The target is a NUDIX domain-containing protein from Bacillota.

Target sequence: MNIDSIYKKFKNRNIKPEGRCIDSAVLIPIIERNNKLHILFEIRSKKLNTQPGEICFPGGKIEKYETPLESSIRETCEELNIDKSNIKIIGQTDYILTPFNLIIFPFIGQIKNIEFDNINFNSDEVDSIFTVPLQYFLNNSPDVYYIKTKLEIFEDFPFHKIQNGRFYNFRVGTYPIYFYEYKNYIIWGITARIVNNFVNILNKNI

Starting nanobody, numbered sequentially along the chain: DVQLVESGGGLVQPGGSLRLSCAASESIADILSIAWYRQGPGEQRELVAVIDRLGYTRYADSVKGRFTISRDNAKNMVYLLMSNLRPEDTAVYYCNRDRRGPWGQGTQVTVSS

In silico complex, binder last:
Amino acid sequence: MNIDSIYKKFKNRNIKPEGRCIDSAVLIPIIERNNKLHILFEIRSKKLNTQPGEICFPGGKIEKYETPLESSIRETCEELNIDKSNIKIIGQTDYILTPFNLIIFPFIGQIKNIEFDNINFNSDEVDSIFTVPLQYFLNNSPDVYYIKTKLEIFEDFPFHKIQNGRFYNFRVGTYPIYFYEYKNYIIWGITARIVNNFVNILNKNI
Amino acid sequence: DVQLVESGGGLVQPGGSLRLSCAASESIADILSIAWYRQGPGEQRELVAVIDRLGYTRYADSVKGRFTISRDNAKNMVYLLMSNLRPEDTAVYYCNRDRRGPWGQGTQVTVSS
Repeated sequence: MNIDSIYKKFKNRNIKPEGRCIDSAVLIPIIERNNKLHILFEIRSKKLNTQPGEICFPGGKIEKYETPLESSIRETCEELNIDKSNIKIIGQTDYILTPFNLIIFPFIGQIKNIEFDNINFNSDEVDSIFTVPLQYFLNNSPDVYYIKTKLEIFEDFPFHKIQNGRFYNFRVGTYPIYFYEYKNYIIWGITARIVNNFVNILNKNI
Repeated sequence: DVQLVESGGGLVQPGGSLRLSCAASESIADILSIAWYRQGPGEQRELVAVIDRLGYTRYADSVKGRFTISRDNAKNMVYLLMSNLRPEDTAVYYCNRDRRGPWGQGTQVTVSS
């Protein structure tokens, strides 16, 4: 190994997050109801292994060789039982980095040529769907609460190999948790974070 | 119906480069994705690269770092720039919308050792 070999290896790299991350994509579905724009949400089926009964956007894990945009469209079509022609892609928001090695790519899509009441969603994955007027989110900021993130150290950790051993002061992080309440719906966590970011982009002066 | 026509294939030496073109009969601006596939003799057709309408790309492991897919919506064209070609890249190359047929005639790429 010489210095020229090092230069060649690093000169034209595509930079990405280090390590393994689970990549997911979601769609923020915009649908017109009574001449007003609404955001569509799902309540996850109680049958699901992860986050049963939680409020979320359509979406899921990005499959091998699938782009994030393709994933958001595929998952939306599967969960809502709609066709790709019912979705017009508007754009994308900022992607979300979580402290759990999960990256979420949110896209914005207009649901067209089908009324909300006629959406015959896939009951194996979705318990129910509902909408919230976009104006509600423009007029109402989320409540924010903070949680602490601490390392849980397994018993086989080699404390004898690190400075101060078992007395080492591991860092503690904080993580914001957002909450929106609309009627009896509590939209919180990552879903609320995505909505808050989307709304903040809409409210920016440019 | 959007028709896709492949071109730009040919005979090239190992280590060489080619640029394949996929010409569309109408606007590609609203097409979700366009992908290149290839099929060698007696082989199944395999994905090579895909680009979606927002510019996200994916590549097969065998071509990562050597091939680059791009799209030009103004010209209704999708390109596959192939660099550092190897004999195993010899195949008929096809472009396809939304990862499904119908398939065109393709363009032959031959990398001779």

All structures and binding outcomes here are computational predictions, and none has been measured.

Q: What happens with histidine in place of Arg58? This CDR2 arginine lies along the target's Tyr65, Glu66 and Thr67 and hydrogen-bonds to the Glu66 backbone.

A: The mutant takes a large predicted loss against the starting design, which remains the incumbent. No reliable binding arrangement emerges. Histidine probably lacks the reach to follow this target loop.

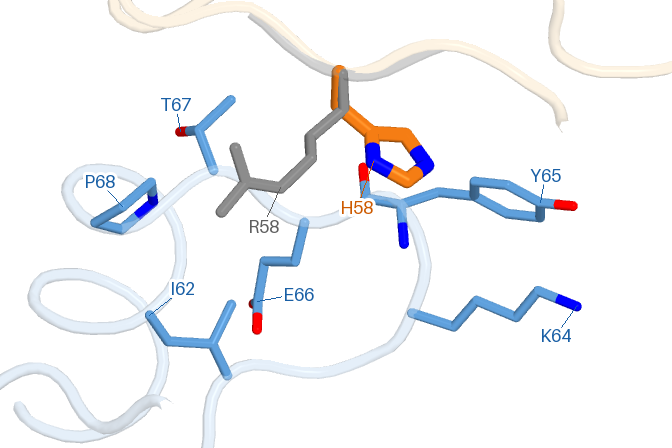
Histidine in place of Arg58, overlaid on the earlier pose near target Tyr65, Glu66 and Thr67, with the old side chain gray, the new one orange and target residues blue. In every panel, a dashed line is a polar contact in that particular model; some don't hold up in repeat predictions, and the text doesn't count them.

Q: How about glutamate in place of Asp52 and lysine in place of Arg100? Asp52, in CDR2, hydrogen-bonds to target Thr67 and touches Leu69. Arg100, in CDR3, sits near the like-charged target Lys84.

A: Predicted affinity decreases sharply, and the pose becomes uncertain. Both mutations preserve charge, so length or shape may matter, but neither can be blamed individually.

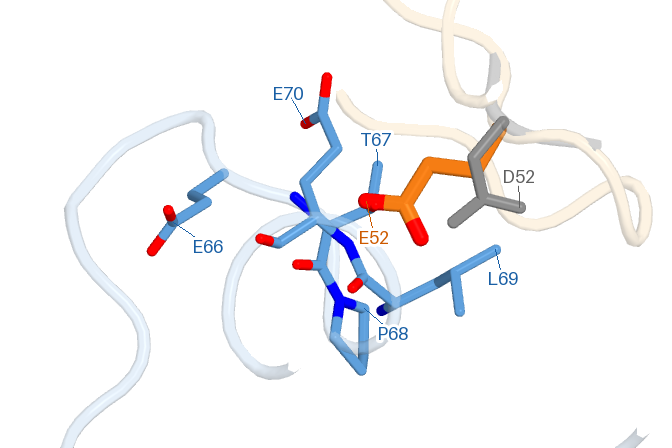
Glutamate in place of Asp52, overlaid on the earlier pose beside target Thr67 and Leu69.

Q: What comes of glutamate in place of Ala29 and phenylalanine in place of Leu54? Ala29, in CDR1, has no consistent partner, while Leu54, in CDR2, rests against target Leu69 and Phe107.

A: This is a predicted gain, and both mutations enter the incumbent. Phe54 keeps the leucine's partners and adds target Ile89, Gly91 and Gln92, while Glu29 makes no lasting contact. The nanobody's Val50 now meets target Thr67, and its Leu32 leaves target Glu70. The ring plausibly covers this largely hydrophobic patch better, though the paired mutations leave the credit unsettled.

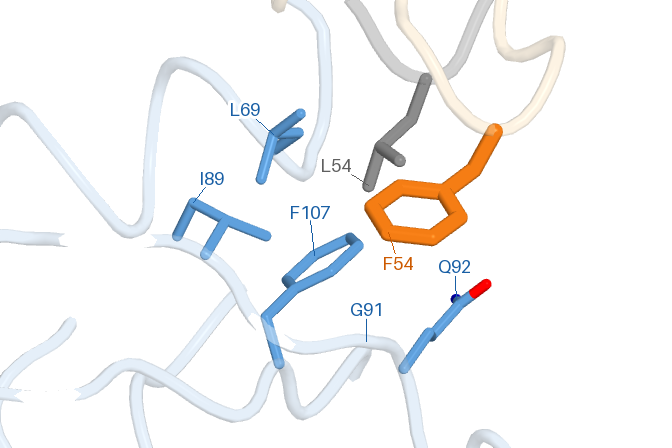
Phenylalanine in place of Leu54, with target Leu69, Ile89, Gly91, Gln92 and Phe107.

Q: What does tyrosine in place of Asp52 do? The aspartate nestles against target Thr67 and Leu69, hydrogen-bonding to the threonine.

A: The mutant scores far below the incumbent, with no dependable pose. Together with the glutamate mutant, this suggests a tight spot at the start of the target helix that suits a short polar side chain.

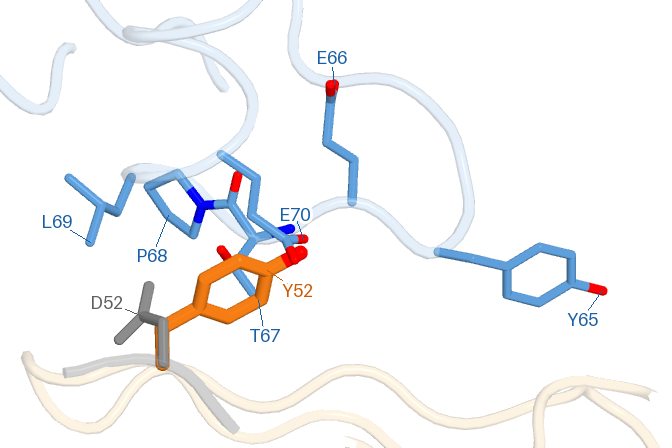
Tyrosine in place of Asp52, overlaid on the earlier pose near target Thr67, Pro68 and Leu69.

Q: And histidine in place of Tyr59, a CDR2 residue that only grazes target Asn14 and Tyr65?

A: Predicted affinity is essentially unchanged, so Tyr59 stays. His59 hydrogen-bonds to target Asn14, but a bond at the rim may do little more than replace one to water.

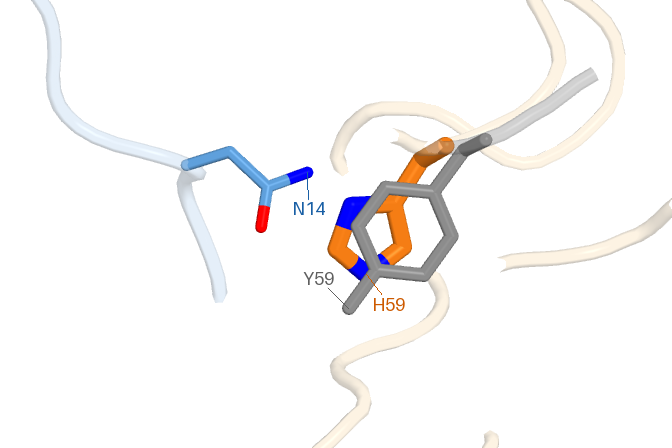
Histidine in place of Tyr59, beside target Asn14.

Q: How do phenylalanine in place of Leu32 and tyrosine in place of Arg99 fare? Leu32, in CDR1, touches target Ile73 and Ile89. Arg99, in CDR3, forms a salt bridge with target Glu70 and a hydrogen bond to the Tyr65 backbone.

A: A large predicted loss follows, and the model cannot place the nanobody with confidence. Crowding at position 32, removal of the charge at 99, or both could be responsible.

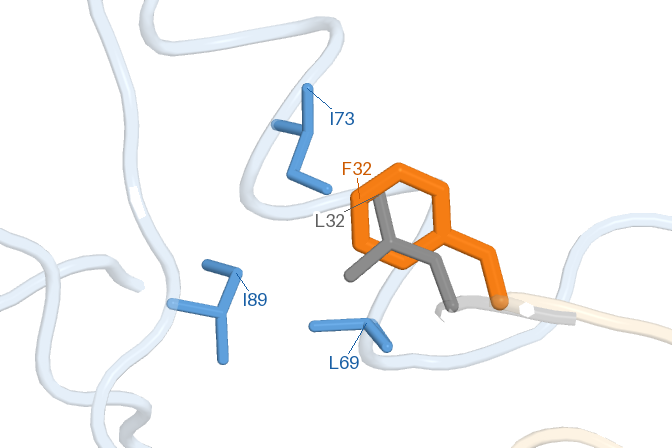
Phenylalanine in place of Leu32, with target Leu69, Ile73 and Ile89.

Q: What about tryptophan in place of Phe54, whose ring contacts target Leu69, Ile89, Gly91, Gln92 and Phe107?

A: Predicted affinity falls steeply, and no trustworthy pose is found. The double ring is probably too large for the space between the target's helix and strands.

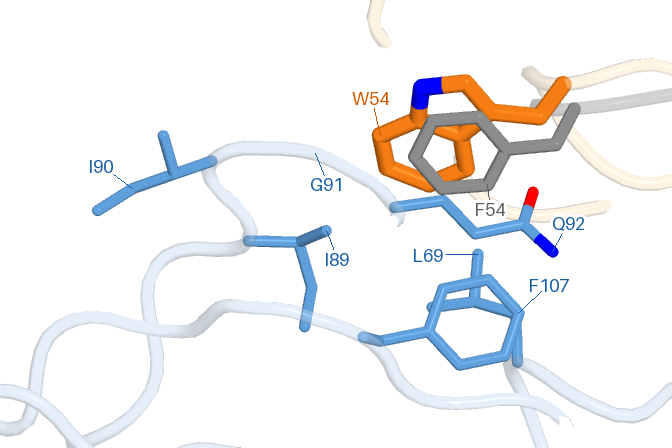
Tryptophan in place of Phe54, among target Leu69, Ile89, Gly91, Gln92 and Phe107.

Q: What is the effect of tyrosine in place of Leu32, which leans on target Ile73 and Ile89?

A: It scores below the incumbent. Tyr32 keeps those partners, adds target Leu69 and hydrogen-bonds to the Ile89 backbone, so the contacts alone do not explain the loss. A rigid ring may fit this aliphatic surface awkwardly.

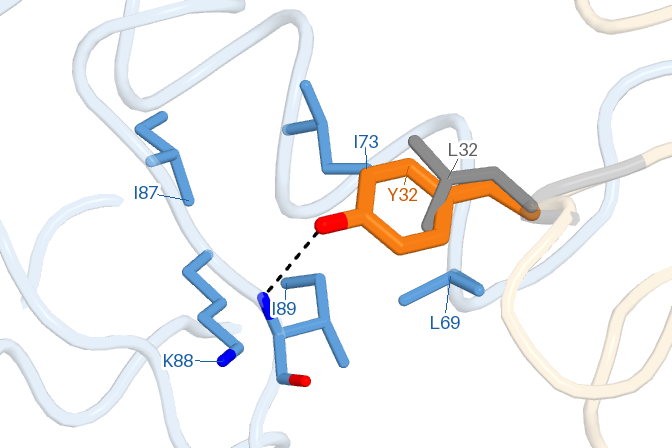
Tyrosine in place of Leu32, with target Leu69, Ile73 and Ile89.

Q: How does tyrosine in place of Arg58 compare? The arginine spans target Tyr65 to Thr67 and bonds to the Glu66 backbone.

A: The predicted loss is large. Tyr58 touches target Lys64 and Tyr65 but gives up Glu66 and Thr67, and the nanobody's Asp61 loses a hydrogen bond to Tyr65. As with histidine, a ring seems a poor substitute for arginine's long, flexible hydrogen-bond donor.

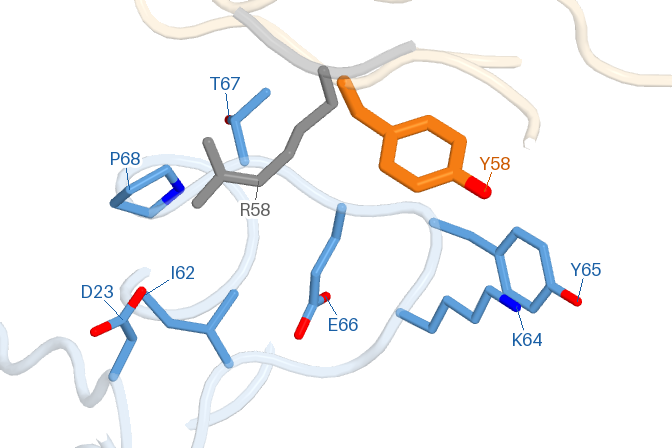
Tyrosine in place of Arg58, along the target loop from Lys64 to Thr67.

Q: What follows from phenylalanine in place of Tyr59, which just brushes target Asn14 and Tyr65?

A: The mutant scores about level with the incumbent and is not kept. Phe59 rests against target Asn14. With three different rings performing alike, this position appears to contribute little.

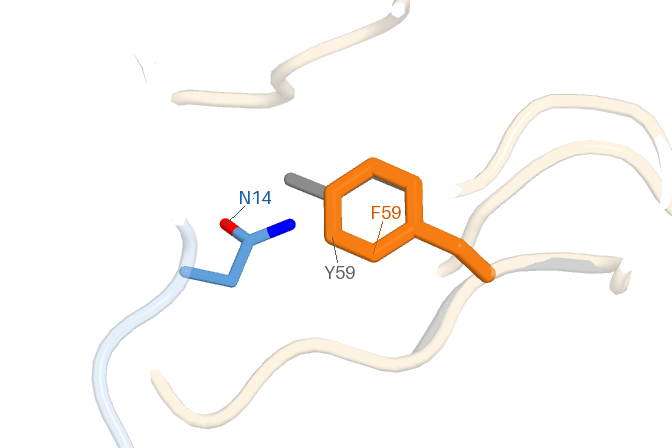
Phenylalanine in place of Tyr59, beside target Asn14.

Q: What happens with asparagine in place of Phe54, the ring lying against target Leu69, Phe107 and the strand from Ile89 to Gln92?

A: Predicted affinity decreases greatly, leaving the pose in doubt. A small polar amide likely covers the hydrophobic patch poorly and pays a price for shedding water.

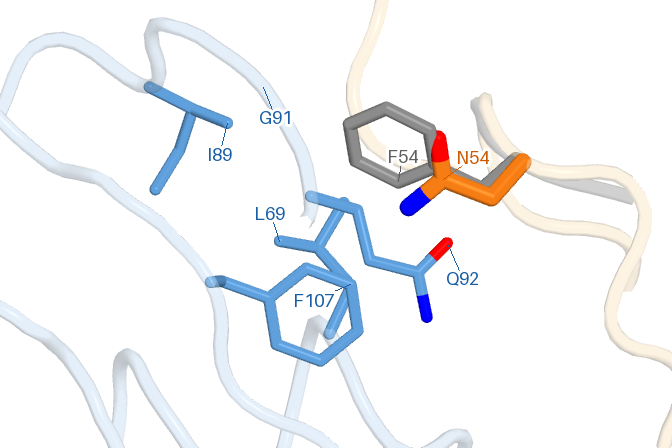
Asparagine in place of Phe54, overlaid on the earlier pose near target Leu69, Ile89 and Phe107.

Q: How about isoleucine in place of Leu32, the neighbor of target Ile73 and Ile89?

A: Predicted affinity increases, and Ile32 joins the incumbent. It touches target Leu69 as well as both isoleucines. Elsewhere, the nanobody's Asp52 gains a hydrogen bond to the target's Leu69 backbone, and its Tyr59 settles against target Asn14. Since tyrosine also reached Leu69, the advantage probably lies in isoleucine's compact, branched shape.

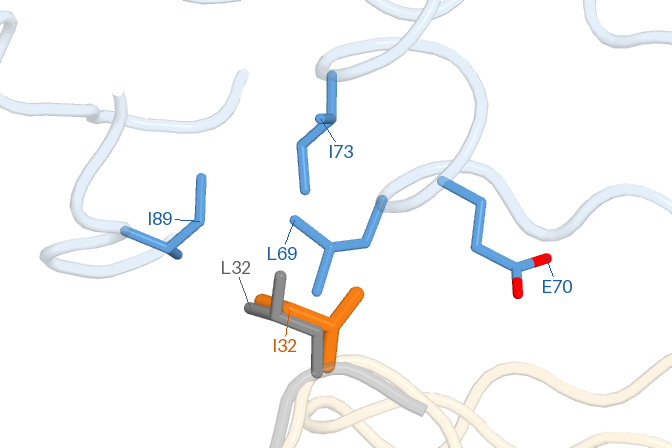
Isoleucine in place of Leu32, with target Leu69, Glu70, Ile73 and Ile89.

Q: What comes of leucine in place of Phe54 and phenylalanine in place of Tyr56? Phe54 covers the patch around target Leu69 and Phe107. Tyr56, also in CDR2, contacts target Pro68, Phe105 and Phe107 and hydrogen-bonds to Gln92.

A: The pair scores far below the incumbent and yields no convincing pose. Leucine served in the starting design, which casts suspicion on the missing tyrosine hydroxyl, but the two effects cannot be separated.

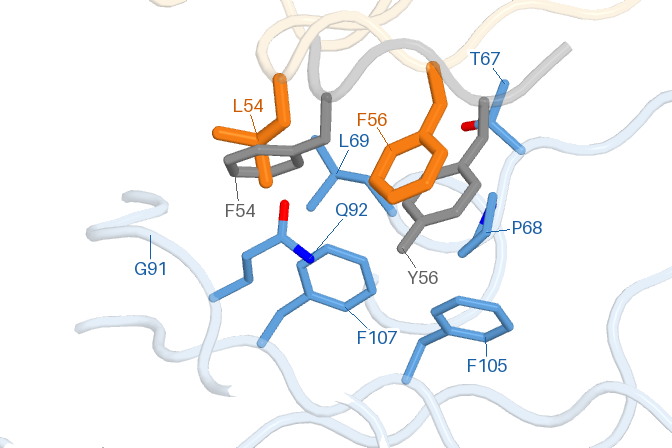
Leucine in place of Phe54 and phenylalanine in place of Tyr56, near target Pro68, Leu69, Gln92, Phe105 and Phe107.

Q: What does glutamate in place of Arg100 do? The arginine has no stable target contact in the incumbent.

A: It brings a predicted gain and is carried forward. Glu100 forms a salt bridge with target Lys84, while the nanobody's Tyr59 slips away from target Asn14. Arg100 sat near that lysine in the starting design, so reversing the charge likely turns a possible repulsion into attraction.

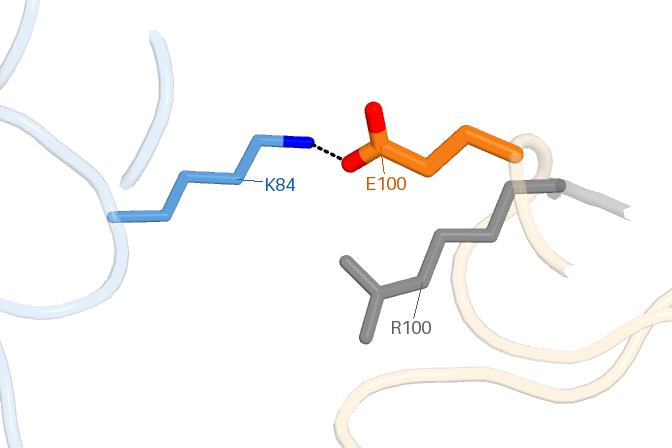
Glutamate in place of Arg100, with target Lys84.

Q: And alanine in place of Arg99, which pairs with target Glu70 and hydrogen-bonds to the Tyr65 backbone?

A: Predicted affinity decreases, so Arg99 stays. Ala99 makes no persistent target contact, and the missing salt bridge and hydrogen bond are the likely cause.

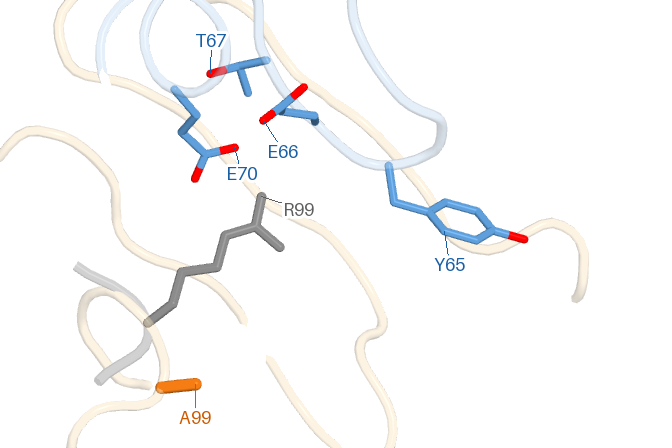
Alanine in place of Arg99, near target Tyr65 and Glu70.

Q: How does lysine in place of Tyr56 fare? The tyrosine lies against target Pro68, Phe105 and Phe107 and hydrogen-bonds to Gln92.

A: The result is a large predicted loss, without a credible pose. Lysine removes the flat ring and would bring a charge to a mostly nonpolar surface, and either change could be costly.

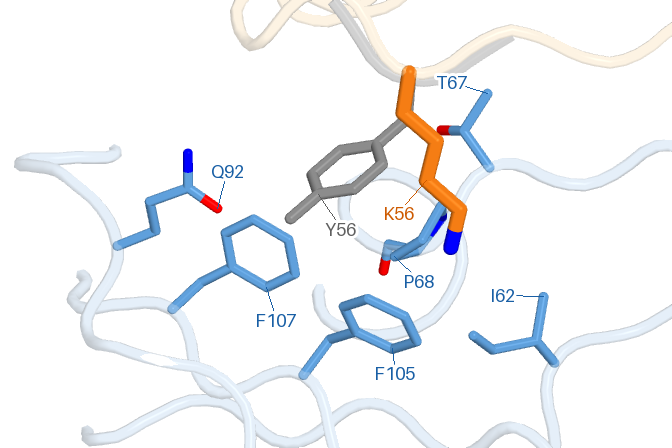
Lysine in place of Tyr56, overlaid on the earlier pose near target Pro68, Gln92, Phe105 and Phe107.

The best design carries Glu29, Ile32, Phe54 and Glu100. It scores far above the starting nanobody, and its interface is predicted with confidence.

Final sequence: DVQLVESGGGLVQPGGSLRLSCAASESIEDIISIAWYRQGPGEQRELVAVIDRFGYTRYADSVKGRFTISRDNAKNMVYLLMSNLRPEDTAVYYCNRDREGPWGQGTQVTVSS

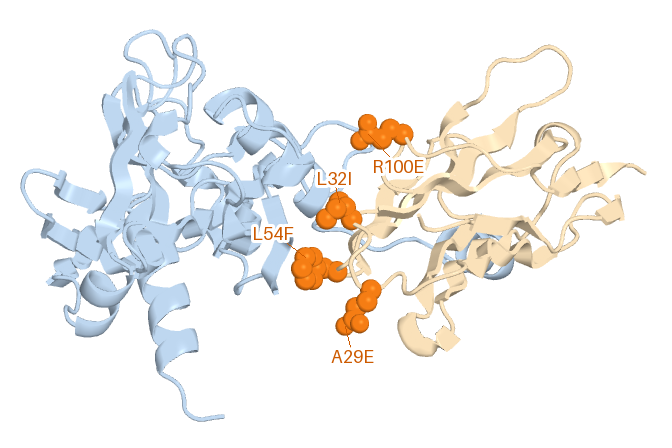
The final complex, with the target pale blue, the nanobody pale orange and side chains that differ from the start as orange spheres.

The predictions favor a binder that closely fits the target's hydrophobic surface around Leu69, Ile73, Ile89, Phe105 and Phe107. That means branched isoleucine at nanobody position 32, phenylalanine at 54, and tyrosine at 56, whose hydroxyl reaches target Gln92.

Alongside this surface, they favor polar partners of suitable length and charge: short Asp52 at target Thr67, long Arg58 at the Glu66 backbone, positive Arg99 at Glu70 and negative Glu100 at Lys84. The nanobody's Ser33 and Asp61 also bond to target Glu70 and Lys64, respectively, though neither was varied. Position 59 tolerates different rings.

The changes to avoid, by these predictions, are rings at 32, 52 or 58, an oversized or small polar residue at 54, lysine at 56 and removal of Arg99. Extra contacts alone do not ensure a predicted gain on this target.